A tyrosine sits in a short helix of this carrier domain-containing protein from the Terrabacteria group, with a methionine and two arginines close by. A neighbouring helix adds serines, a valine and acidic side chains. This surface was the site for an 88-residue helical minibinder, altered in successive trials that were each compared with the current lead, the best design up to that point. All structures and effects described here came from computation, and none was checked by experiment.

Target sequence: MADERNEVLDAIRTRVASLTGKDASEFSEDTSFKDLQLKSVQYSQLTTYLEDEFDAEVPYMTFRRKETFGDAADYVVELLDM

Starting binder, for which no reliable bound arrangement was modelled: NNRRRYYLSPEEMFIKMKLIIEELKKGGDKEKAKERFKKILRLFPPRQARRVFGRLAMYIDDEIAEIVAELMDDYEEEEEEEEEEEEQ

Structure prediction before any mutation:
Amino acid sequence: MADERNEVLDAIRTRVASLTGKDASEFSEDTSFKDLQLKSVQYSQLTTYLEDEFDAEVPYMTFRRKETFGDAADYVVELLDM
Amino acid sequence: NNRRRYYLSPEEMFIKMKLIIEELKKGGDKEKAKERFKKILRLFPPRQARRVFGRLAMYIDDEIAEIVAELMDDYEEEEEEEEEEEEQ
């Protein structure tokens, strides 16, 4: 539901902030991974973090194709509801 | 089809990845180290390999991490192509 999506979104914002040295408050669901120039290493660190946080499998190749934090959060929510 | 399984524990893959990463750091025979790493990647499903890499990345120089990530991307793309062909 909306709470689950917000939890995933917050996890994405927090981890990306850590990986990029920025503040999580700079990010929203509309933030583009491409605009941040997130690298494959950082994507790997992000998906692994989400797997540990939510005890779920998060396919890297599909995740990395998502354009915004919101799209990525929607994908992870779908995985959690499976 | 490999019944023997290189579906060893994630800890064993972690050790093997660390050894290759250390060789790459030394700046020795990088091409040979890359080839050995490719062979290791093929022993595990891409998701397992990516997961181990995600945990190792904090210990990796950016240059080395880029090389490893690129090899893993290539491997995962090969797996996707094989799955699409099989479905068709």
């Amino acid at each position: 539901m909306a709470d689950e999506r917000n939890e995933v979104l917050d996890a994405i914002r927090t981890r990306v902030a850590s990986l990029t040295g920025k503040d999580a408050s700079e990010f929203s669901e509309d933030t583009s991974f491409k605009d941040l120039q997130l690298k494959s290493v950082q994507y790997s660190q992000l998906t692994t973090y989400l797997e540990d946080e939510f005890d779920a499998e998060v396919p890297y190749m599909t995740f990395r194709r998502k354009e915004t934090f919101g799209d990525a959060a929607d994908y992870v929510v779908e995985l959690l509801d499976m | 089809n490999n019944r023997r399984r290189y579906y060893l524990s994630p800890e064993e893959m972690f050790i093997k990845m660390k050894l290759i990463i250390e060789e790459l750091k030394k700046g020795g025979d990088k091409e040979k180290a890359k080839e050995r790493f490719k062979k290791i990647l093929r022993l595990f499903p891409p998701r397992q390999a990516r997961r181990v890499f995600g945990r190792l990345a904090m210990y990796i120089d950016d240059e080395i991490a880029e090389i490893v990530a690129e090899l893993m991307d290539d491997y995962e793309e090969e797996e996707e192509e094989e799955e699409e062909e099989e479905e068709q």

The first trial, L41F in the binder's second helix, was predicted to boost binding. The complex could now be modelled with confidence, yet F41 made no consistent contact with the target. The larger aromatic side chain may have helped the binder's own fold, but the contacts did not explain the gain. This variant became the current lead.

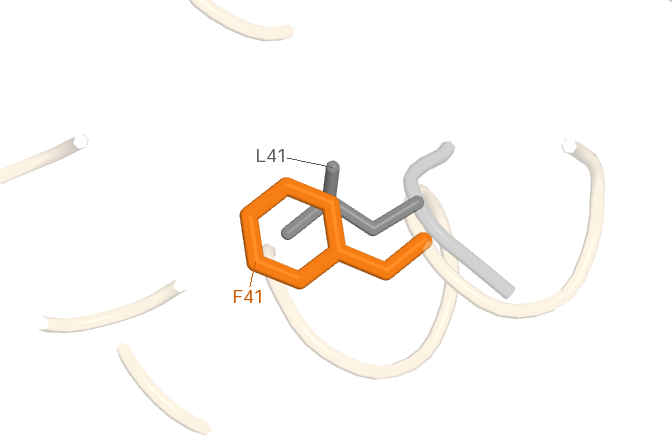
L41F, with no target residue near enough to draw; close-ups show the old side chain in gray, the new one in orange and target residues in blue. The close-ups each come from a single predicted structure, whose polar contacts are dashed; the text goes by what most predictions agree on, which may be fewer bonds.

R50K, in the binder's third helix, gave a large predicted loss. R50 had hydrogen-bonded to the target's S44 and lain against both S44 and Y60, whereas the lysine variant had no dependable placement. Lysine keeps the charge but lacks arginine's reach and flat guanidinium group, so charge alone was apparently insufficient.

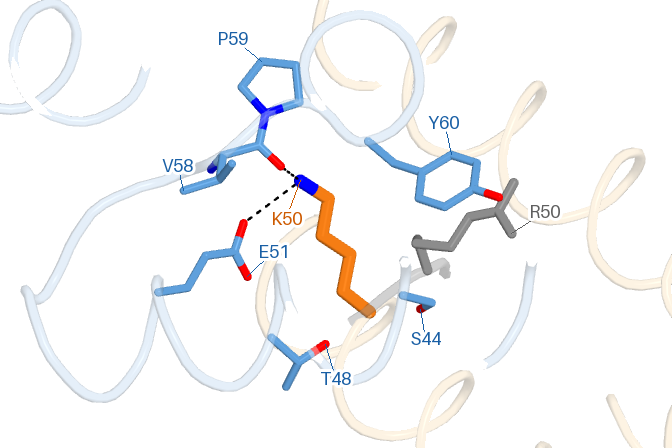
R50K with the target's S44, T48, E51 and Y60 among the residues drawn.

E70T, in the fourth helix, left predicted binding essentially unchanged. Both side chains only grazed the target's S40, suggesting a peripheral position. Elsewhere, binder R47 gained contact and a salt bridge with target E51, to no net benefit. E70 was kept.

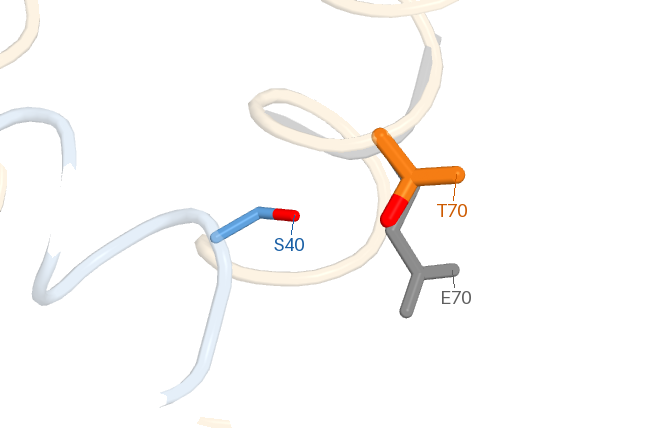
E70T beside the target's S40.

D73E, also in the fourth helix, was predicted to diminish binding. The aspartate had hydrogen-bonded to the target's S40 and Y60, rested against Y60 and formed a salt bridge with R64. Glutamate kept all of these and also reached M61. The third helix, however, fared differently: although binder R51 gained contact with target T48, R50 lost its packing against target S44, R55 its salt bridge to target D52, and A57 its contact with target Q45. The extra methylene may have nudged the binder out of register.

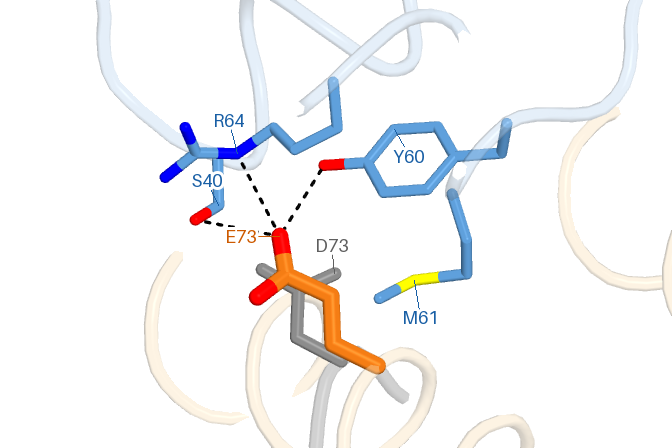
D73E among the target's S40, Y60, M61 and R64.

G54A, in the third helix, brought a predicted gain. Glycine had only brushed the target's S44, Q45 and T48, while alanine nestled against Q45 and T48. Its methyl group probably filled a small gap, and alanine also favors a helix more than glycine does. Binder R47, R51 and E66 gained interactions with target E51, T48 and V41, respectively, while the R55 salt bridge and the A57 contact were lost. The current lead now carried L41F/G54A.

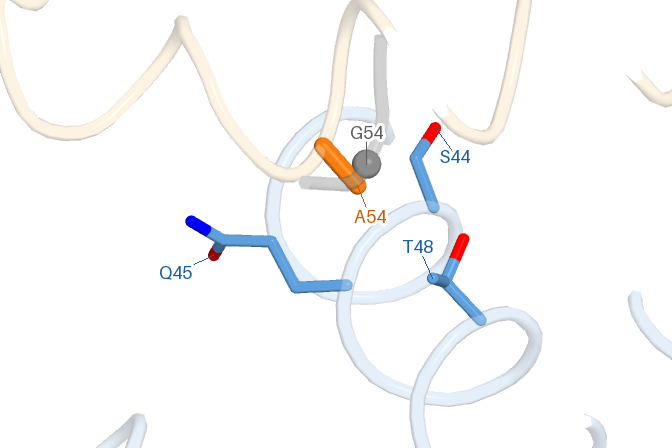
G54A facing the target's S44, Q45 and T48.

Repeated on this background, R50K was predicted to bind far worse. No convincing complex remained, so the improved packing at position 54 evidently could not replace arginine's hold on the target's S44 and Y60.

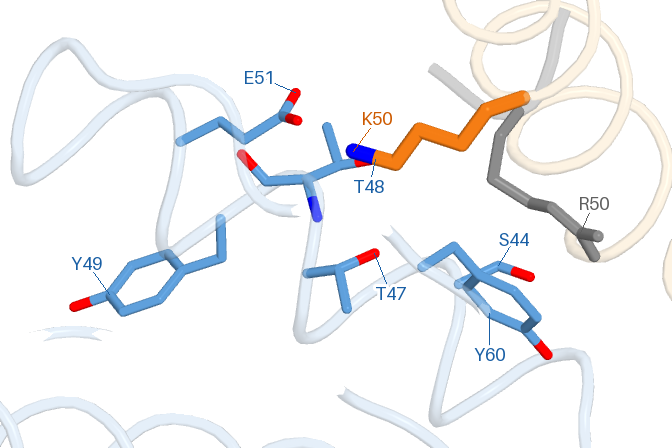
R50K overlaid on the earlier design's pose, with target residues including S44, T48, E51 and Y60.

D73N/E77I, both in the fourth helix, caused a steep predicted loss. The model could no longer place the binder with confidence. Asparagine removed the charge that had paired with target R64, and isoleucine replaced a glutamate that had only skimmed target M61. The richer contacts of D73 made it the likelier cause, but the two effects were not separated.

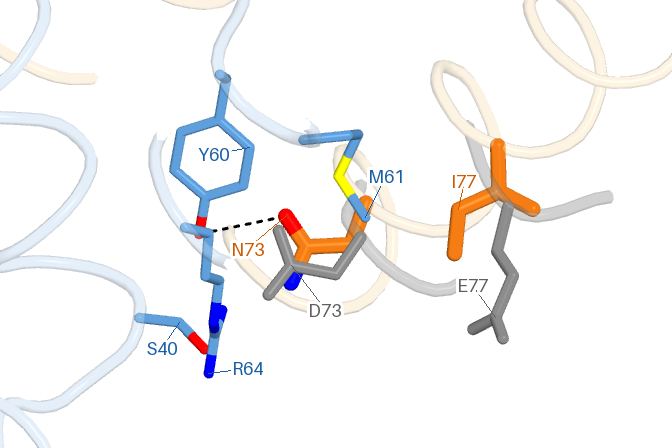
D73N/E77I near the target's S40, Y60, M61 and R64.

A return to D73E was predicted to diminish binding sharply. Glutamate had earlier preserved the bonds to the target's S40, Y60 and R64, but now no reliable arrangement emerged. With A54 in place, the interface may have had less room to adjust to a longer acid.

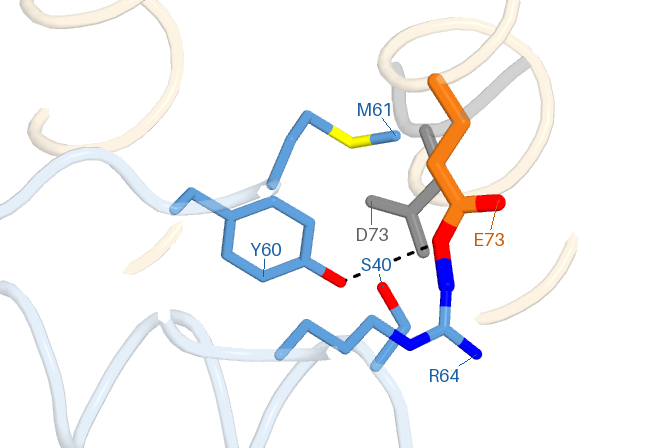
D73E with the target's S40, Y60, M61 and R64.

With D73L, the binder was predicted to bind much worse. Its position on the target became uncertain. Leucine branches like aspartate but offers neither hydrogen-bond acceptors for the target's S40 and Y60 nor a charge for R64, which probably made it a poor fit for this polar site.

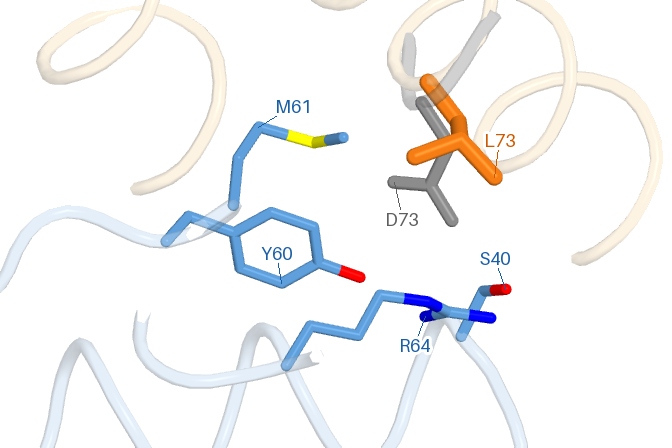
D73L amid the target's S40, Y60, M61 and R64.

A65M, in the fourth helix, produced a large predicted loss. Alanine had made only glancing contact with the target's V41, and methionine left no well-defined complex. A light contact need not mean spare room: the longer side chain may have crowded either V41 or the binder's own helices.

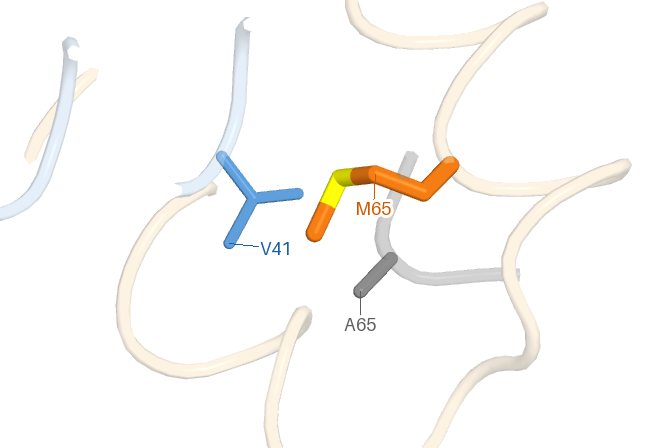
A65M overlaid on the earlier design's pose, beside the target's V41.

E80D, farther along that helix, was predicted to bind worse. Glutamate had lain against the target's M61 and formed a salt bridge with R65, while aspartate kept no lasting contact. It was presumably too short. Positions 73 and 80 thus both carried acids but preferred different lengths.

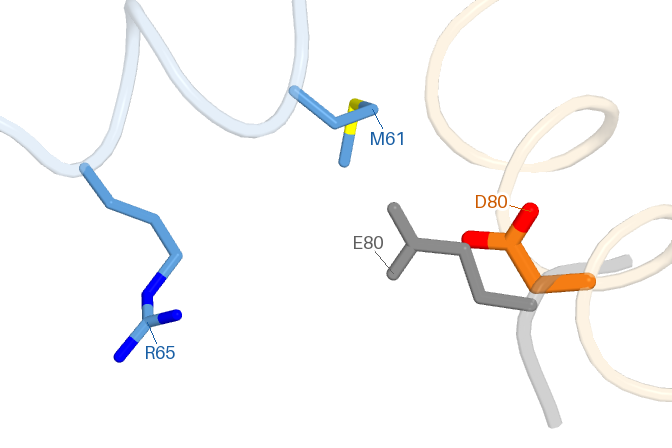
E80D with the target's M61 and R65.

R50S was predicted to diminish binding severely. The variant had no trustworthy bound arrangement. Serine can form hydrogen bonds, but it was probably too small to span the distance to the target's S44 or cover Y60.

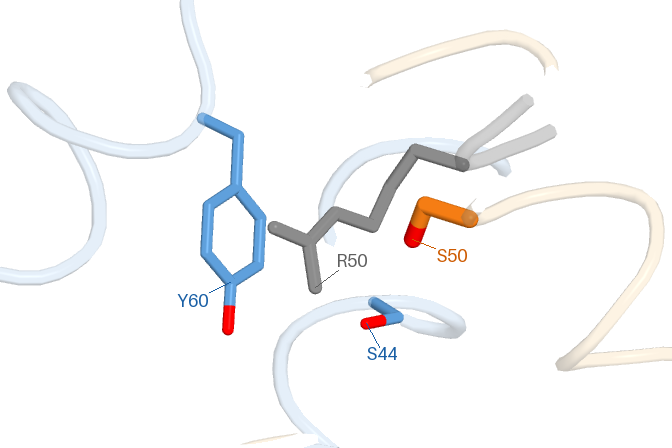
R50S overlaid on the earlier design's pose, with the target's S44 and Y60.

L19P, in the first helix, was predicted to boost binding. Neither residue touched the target consistently, so the contacts offered no explanation. Proline usually disrupts helices, and any benefit was presumably an indirect effect on the binder's shape. The substitution joined the current lead.

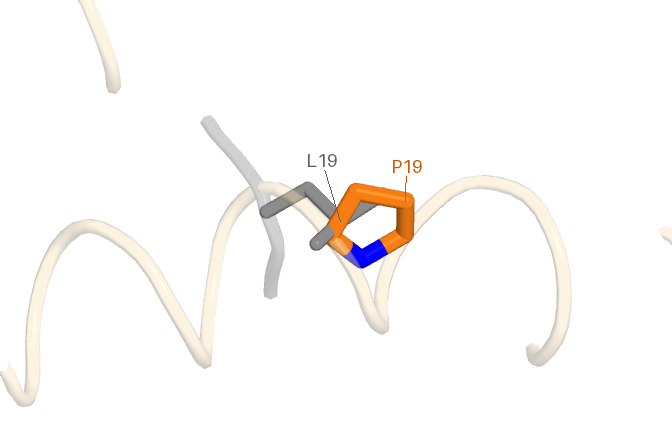
L19P, with no target residue close enough to draw.

N1S/S9Q, in the binder's N-terminal loop, yielded a predicted gain. Neither position engaged the target steadily before or after these exchanges of polar side chains. The cause was unclear, and neither substitution could be credited alone. Both were carried forward.

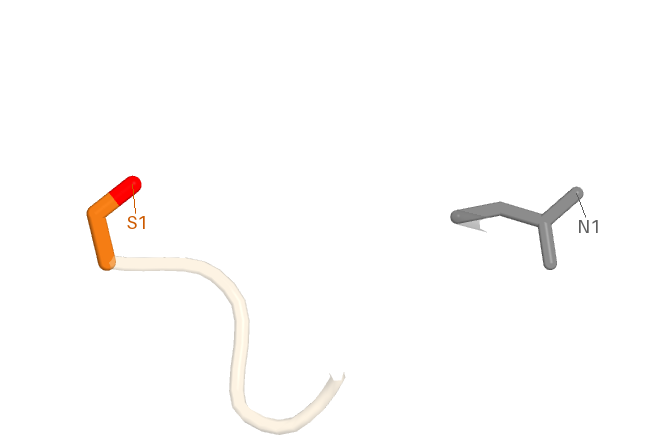
N1S, with the old binder overlaid on the new pose and no target residue within drawing range.

R50K/D73E was predicted to bind far worse. Both charges were conserved, but both binder residues bearing on the target's Y60 changed shape, and no credible complex was found. Each substitution had already been unfavorable alone, and neither compensated for the other.

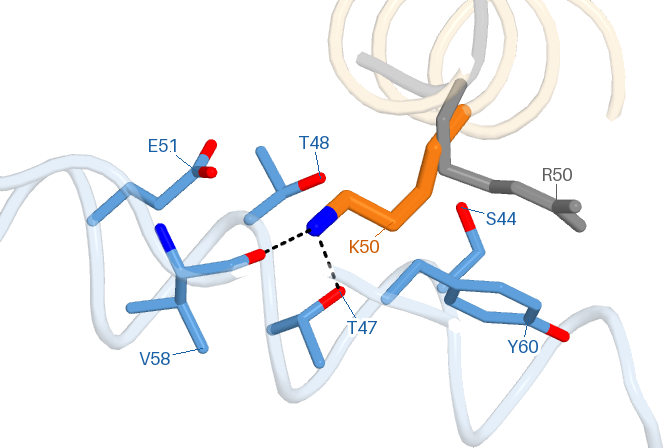
R50K/D73E, shown at R50K with target residues including S44, T48, E51 and Y60.

R50K alone again gave a heavy predicted loss. The binder could not be reliably positioned, indicating that the gains near its N-terminus had not relaxed the need for arginine at the target's S44 and Y60.

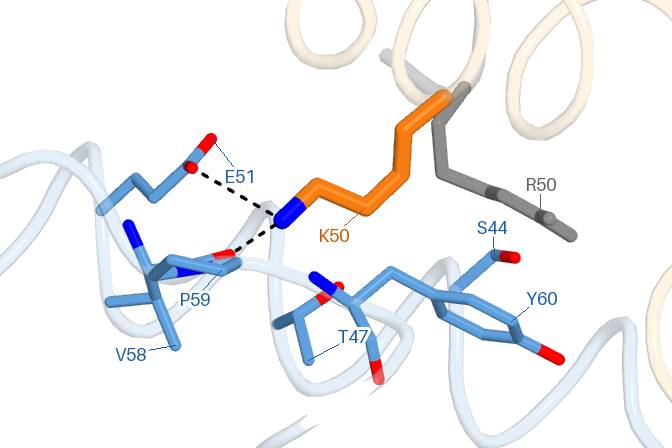
R50K with the target's S44, T47, E51, V58, P59 and Y60.

Y6L, in the N-terminal loop, made no appreciable difference to predicted binding. Neither tyrosine nor leucine kept in contact with the target, consistent with a position outside the interface. Y6 stayed.

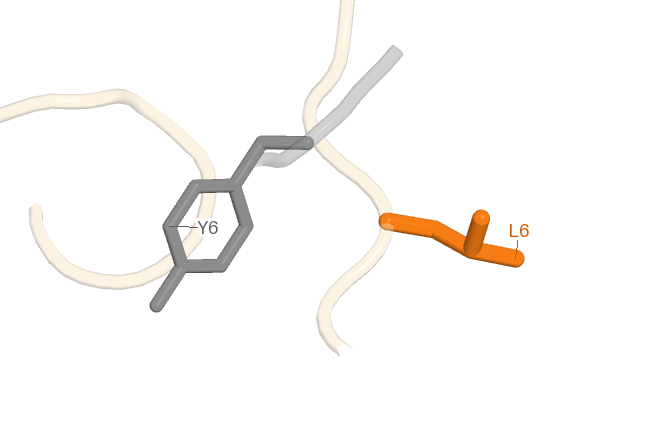
Y6L, with no target residue near enough to show.

R50H/D73Y led to a large predicted loss. The binder's placement was again unresolved. Histidine is shorter than arginine and mostly uncharged, while tyrosine put a bulky neutral ring where a compact acid had joined the target's S40, Y60 and R64. Either could have been responsible.

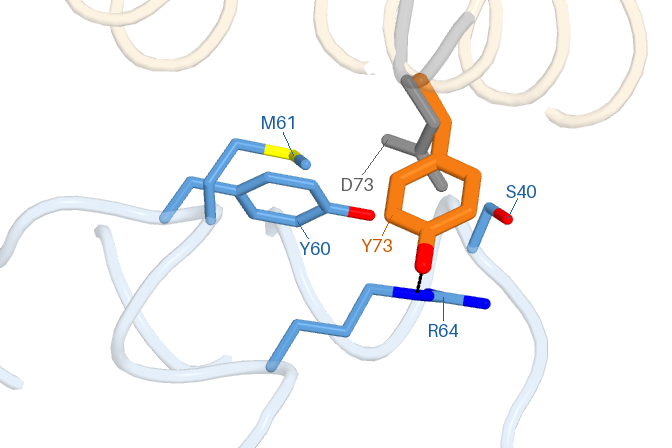
R50H/D73Y, shown at D73Y with the target's S40, Y60, M61 and R64.

The best design overall carried N1S/S9Q/L19P/L41F/G54A. It was predicted to bind far better than the starting binder, with a confidently modelled interface, although A54 was the only new residue in steady contact with the target.

Final binder: SNRRRYYLQPEEMFIKMKPIIEELKKGGDKEKAKERFKKIFRLFPPRQARRVFARLAMYIDDEIAEIVAELMDDYEEEEEEEEEEEEQ

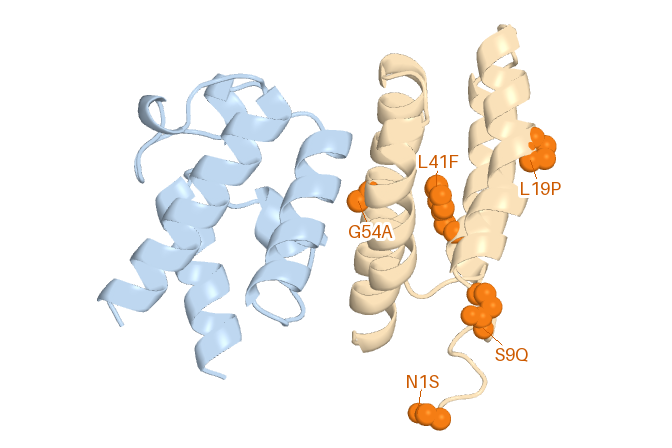
The final complex, with the target in pale blue, the binder in pale orange and the side chains that differ from the start as orange spheres.

For this target, the predictions favored an interface built from the binder's third and fourth helices and centred on two residues meeting the target's Y60. These were arginine at position 50, hydrogen-bonded to target S44, and aspartate at 73, bonded to target S40, Y60 and R64. They also favored alanine over glycine at 54, against target S44, Q45 and T48, and a glutamate at 80 long enough to reach target M61 and R65.

Further support came from positions that were never varied. Binder R47, R51 and R55 paired with the target's acidic E51 and D52, F53 and A69 covered target V41, E66 hydrogen-bonded to the backbone of target S40 and V41, and E76 lay against target M61. The predictions argued against replacing R50 or D73, even with residues of the same charge, and against shortening E80 or enlarging A65 to methionine.